The target, an outer membrane protein from Paracoccaceae: MTKTFTSLSSAAAALLLGLASAPAAFADAAMFDGFYGGLSLGSVSPDANFIPNTIDSAFGYSLFAGYNHALSNDWVVGGELSYGASGAHGISGSAVTLDFENALTISARAGYVINRTMIYGRVGYQTVDVQPSTLATSIGAEGATFGLGVEHMFTENLSGRIEFSHSILDLDSGPPGAEFDTNTVSIGIAMHF

The starting design, a minibinder of 63 residues: NPPPNETPEEKEERERKEKNAKKYRKESVEMLEKHAGDGDEYAEERAKYSKDLIVLLAVYPPQ

The site consisted of target loops and their adjoining strands. One stretch carried D47, N49, F50, I51, P52 and N53, another P132, L135 and I139, and a third the glycine- and proline-rich run from S173 to A178. The binder met them with two helices and the loop that followed the second.

All structures and binding outcomes here were predicted by computer, and none was measured. Each candidate was made from the best design so far, called the reference, and compared with it.

## Candidate 1: Y24N + L56K

The Y24N + L56K change seemed to hurt predicted binding badly. In the reference, Y24 on the first helix lay against target F50, P175 and A178 and hydrogen-bonded to the backbone of G177 and A178, while L56 on the second helix also touched F50. The candidate could not be placed reliably on the target. Polar side chains probably suited this nonpolar patch poorly, although neither mutation could be blamed alone.

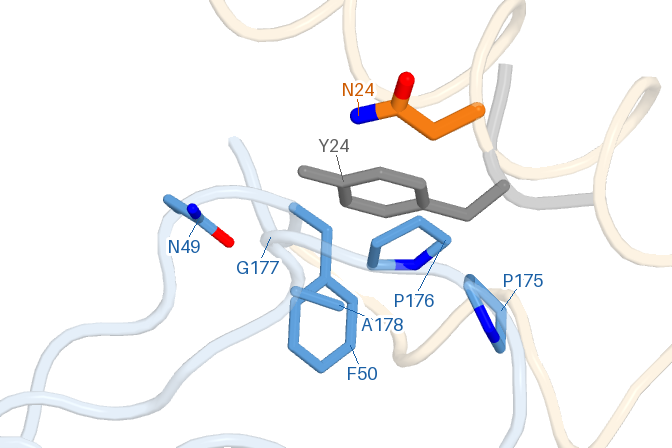
Y24N laid onto the earlier design's pose, with the old side chain gray, the new one orange and target residues, including F50, P175, G177 and A178, blue. In every panel, a dashed line is a polar contact in that particular model; the text goes by what most predictions agree on, which may be fewer bonds.

## Candidate 2: A58M

A58M was predicted to be strongly unfavorable for binding. The small alanine on the second helix had rested against target L135. With methionine, no dependable binding arrangement emerged, so a lack of room for the longer side chain remained only a possible explanation.

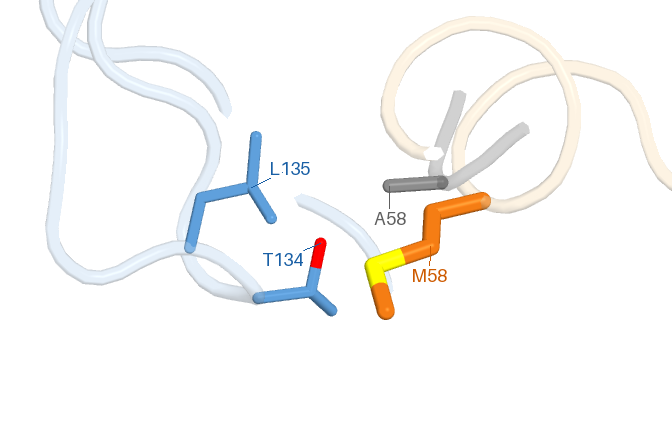
A58M beside target T134 and L135.

## Candidate 3: V55F

With V55F, the binder's predicted hold on the target became much tighter. Valine on the second helix had touched target P132, L135 and I139. Phenylalanine kept P132 and I139, gave up L135, and reached F50, V130 and F180. The ring apparently filled a hydrophobic recess, lined partly by other aromatic rings, that valine was too short to occupy. This candidate became the reference.

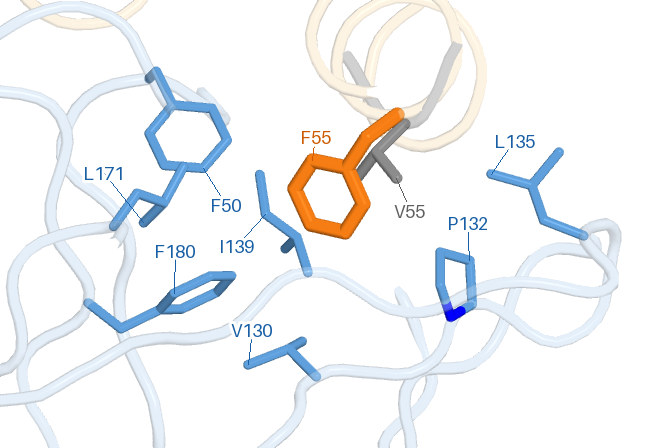
V55F among target F50, V130, P132, L135, I139 and F180.

## Candidate 4: I54T

The I54T change seemed to do little to predicted binding and was not kept. Like isoleucine, threonine at this second-helix position leaned on target L135. Its methyl group may have supplied all the nonpolar surface that this contact needed.

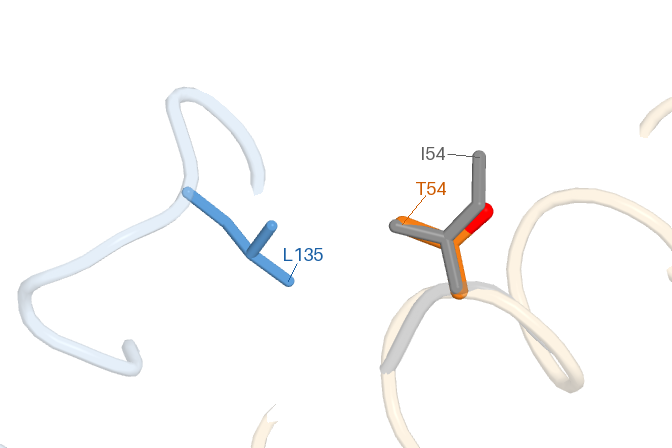
I54T next to target L135.

## Candidate 5: Y60L

Y60L was computed to be unfavorable for binding. Tyrosine, in the loop after the second helix, had lain against target P52 and N53, whereas leucine met I51 instead. Binder Y24 also lost its hydrogen bond to target G177, and binder V59 its contact with target F50. Aromatic rings stack well on proline, and losing that pairing may have unsettled the wider interface.

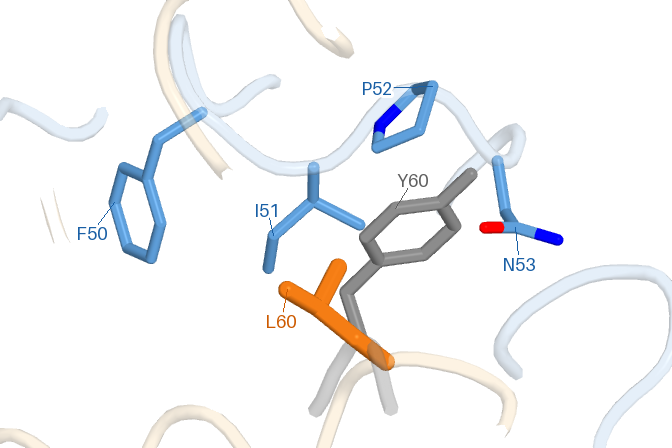
Y60L with target F50, I51, P52 and N53.

## Candidate 6: E18M + I54T

E18M + I54T left the modelled hold neither appreciably tighter nor looser, and the reference stood. Methionine on the first helix touched target P52, as glutamate had, and threonine again preserved the contact with target L135. Neither mutation found a new partner, which may explain the indifference.

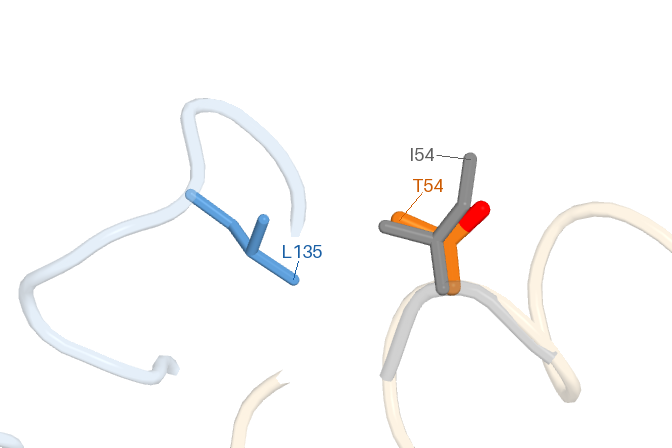
I54T, one mutation of the pair, beside target L135.

## Candidate 7: V59F

The V59F change appeared to do serious harm to predicted binding. Valine, at the end of the second helix, had nestled among target F50, I51 and P132. The phenylalanine variant gave no trustworthy complex. Since both side chains are hydrophobic, size or shape was the likelier problem, with binder F55 already occupying space nearby.

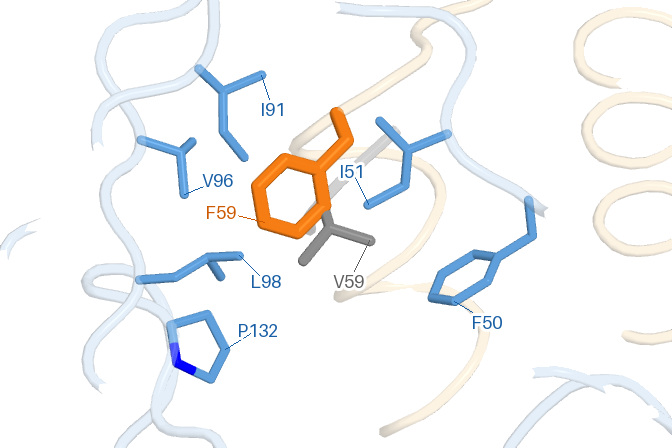
V59F among target F50, I51, I91, V96, L98 and P132.

## Candidate 8: Y60W

Y60W was predicted to be roughly neutral for binding and was not adopted. Tryptophan in the binder's loop retained the contact with target P52 but lost the one with N53. Set beside the leucine result, this suggested that an aromatic face on the proline mattered more than reaching the asparagine.

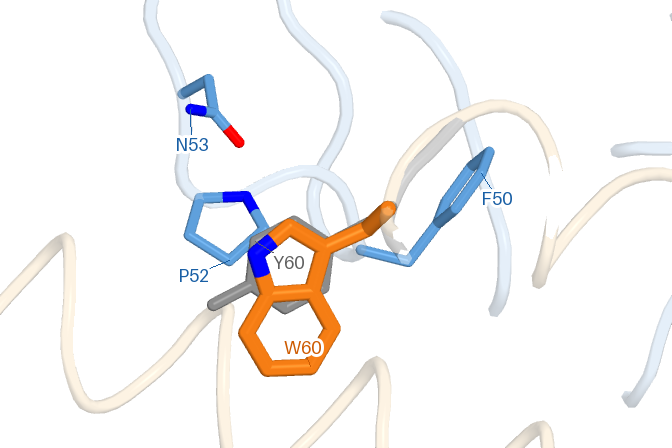
Y60W with target F50, P52 and N53.

## Candidate 9: E18I

After E18I, the computed hold on the target was about the same, and glutamate stayed. Isoleucine took over the contact with target P52 without adding a partner. Charged, flexible and branched side chains had now served similarly at this first-helix position, perhaps because each offered a few carbons to the proline.

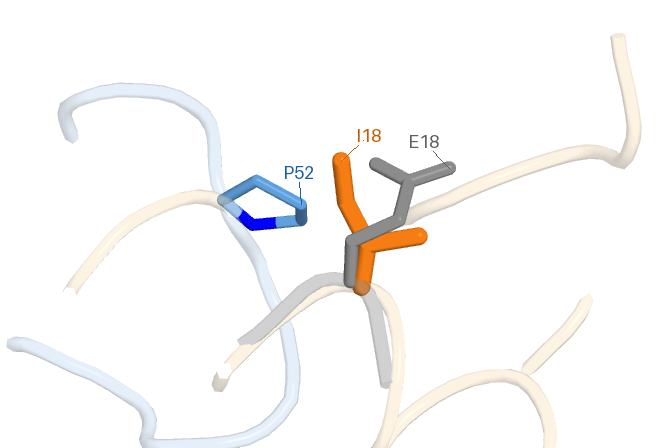
E18I next to target P52.

## Candidate 10: E27M + I54Y

The E27M + I54Y change seemed to make no real difference to predicted binding and was set aside. On the first helix, methionine settled against target P175 and P176, which glutamate had only grazed. On the second, tyrosine kept just a trace of isoleucine's contact with target L135. A gain and a loss may have cancelled, or both may have been unimportant.

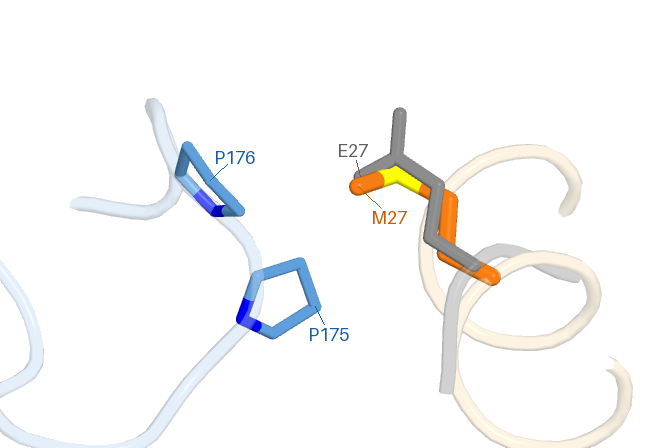
E27M beside target P175 and P176.

## Candidate 11: V59M

V59M was unfavorable for binding in the prediction. Methionine kept valine's contacts with target F50, I51 and P132 and extended to L98 and F180, so wider contact did not ensure a better design. Together with V59F, the result suggested that the end of the second helix suited a compact side chain, possibly because larger ones competed for space with binder F55.

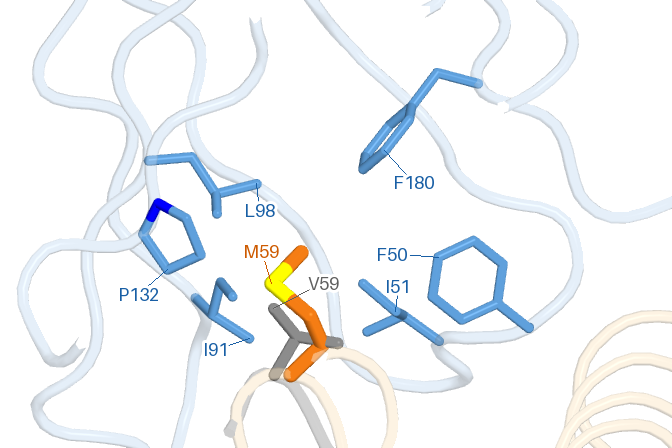
V59M among target F50, I51, L98, P132 and F180.

## Candidate 12: D52N

D52N tightened the binder's predicted hold on the target. Aspartate on the second helix had touched and hydrogen-bonded to target S173. Asparagine bonded to that residue's backbone and lay against I139 and G174 as well. A neutral amide is less costly to bury than a carboxylate, which plausibly helped beside the nonpolar I139. The new reference carried D52N + V55F.

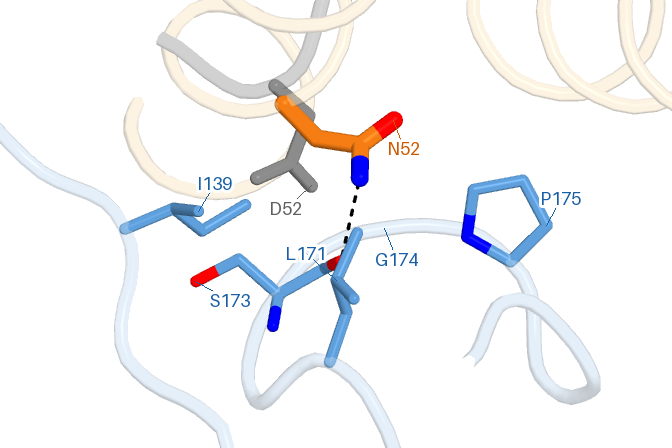
D52N with target I139, L171, S173, G174 and P175.

## Candidate 13: Y24S

The Y24S change seemed to damage predicted binding severely. Tyrosine had spanned target F50, P175, G177 and A178, with hydrogen bonds to the backbone of the last two. Serine touched only P175. It too has a hydroxyl, but apparently lacked the reach and ring surface to bridge these target loops. Losing this first-helix tyrosine could therefore have been enough to account for Candidate 1.

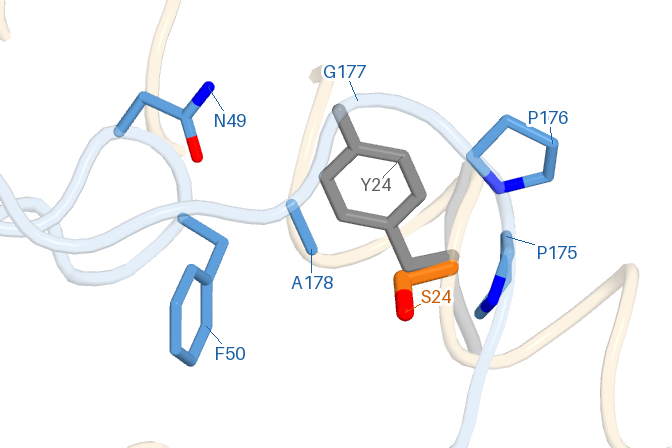
Y24S with target F50, P175, G177 and A178.

## Candidate 14: N20Q

N20Q was modelled as unfavorable for binding. Asparagine on the first helix had formed a hydrogen bond to the backbone of target N49, a residue that glutamine merely brushed. Hydrogen bonds depend on distance and direction, and the extra methylene probably carried the same amide group out of position.

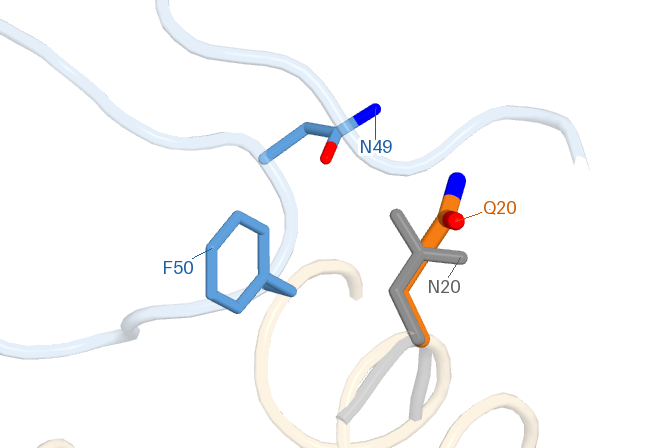
N20Q beside target N49 and F50.

## Candidate 15: N52F + I54T

With N52F + I54T, the computed hold grew tighter. Phenylalanine gave up asparagine's hydrogen bond but kept its contacts with target I139, S173 and G174, adding F50, L171, P175 and A178. Threonine stayed on target L135. Because I54T alone had been neutral in an earlier reference, the ring's broad nonpolar contact was the likelier source of the gain. Both mutations joined V55F in the new reference.

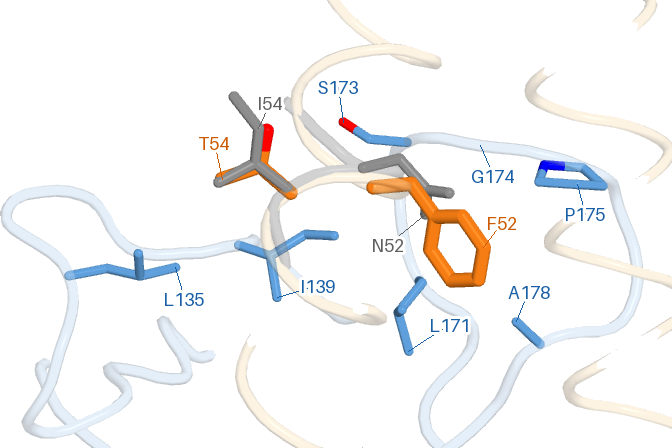
N52F + I54T with target L135, I139, L171, S173, G174, P175 and A178.

## Candidate 16: R14M + S28V

The R14M + S28V change appeared to hurt predicted binding. Both first-helix mutations turned glancing contacts into closer ones, methionine with target P52 and valine with target P175. Meanwhile, binder E18 lost target P52 and binder F52 lost target S173. These shifts did not clearly explain the result, and the effects of the two mutations could not be separated.

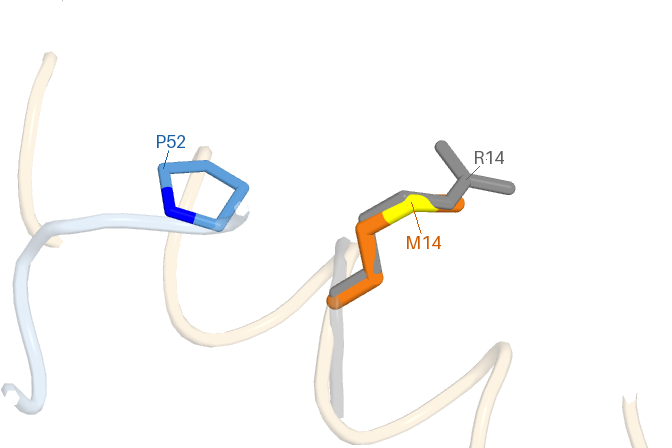
R14M next to target P52.

## Candidate 17: F52Y

F52Y was essentially neutral for predicted binding, and phenylalanine was retained. Tyrosine on the second helix met the same target residues, from F50 and I139 to the loop around G174. Its hydroxyl made no new hydrogen bond to the target, consistent with the ring doing the work.

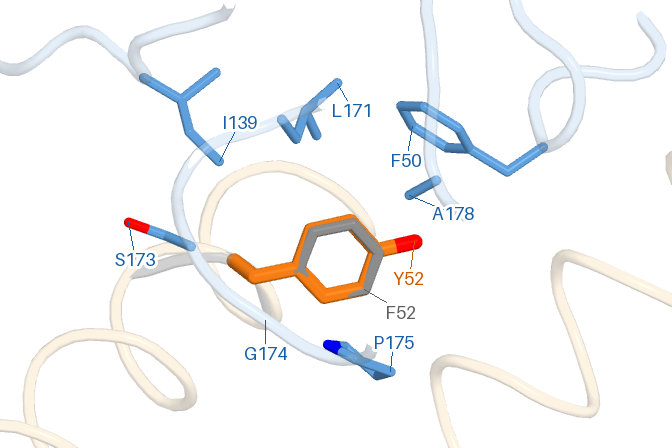
F52Y among target F50, I139, L171, S173, G174, P175 and A178.

## The resulting design

The best design was Candidate 15, which differed from the start by D52F + I54T + V55F and was predicted to bind far better.

Its sequence: NPPPNETPEEKEERERKEKNAKKYRKESVEMLEKHAGDGDEYAEERAKYSKFLTFLLAVYPPQ

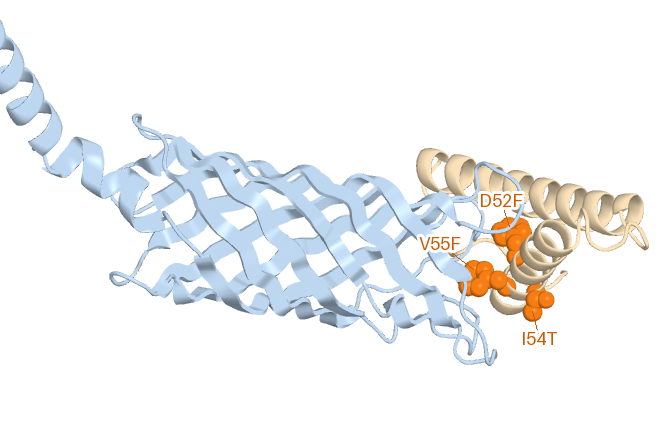
The whole final complex, with the target pale blue, the binder pale orange and the side chains that differ from the start as orange spheres.

The predictions favored a binder that gathered aromatic rings around target F50. Phenylalanine at binder position 55 reached toward target V130 and F180, while phenylalanine or tyrosine at 52 covered target I139, L171 and the adjoining loop. Tyrosine at 24 combined ring contact with hydrogen bonds to the target backbone at G177 and A178.

Around this core, the preferred binder residues were asparagine at 20 for the backbone of target N49, an aromatic at 60 for target P52, and small nonpolar side chains at 58 and 59. Binder positions 18 and 54 tolerated the substitutions tried. The salt bridge from binder K17 to target D47 was never tested, and binder L56 was never changed alone.

The changes to avoid, by these predictions, were shrinking binder Y24, lengthening N20, enlarging A58 or V59, replacing the ring at 60 with leucine, and leaving aspartate at 52. Added hydrophobic bulk seemed to pay only where the target had a nonpolar space ready to receive it.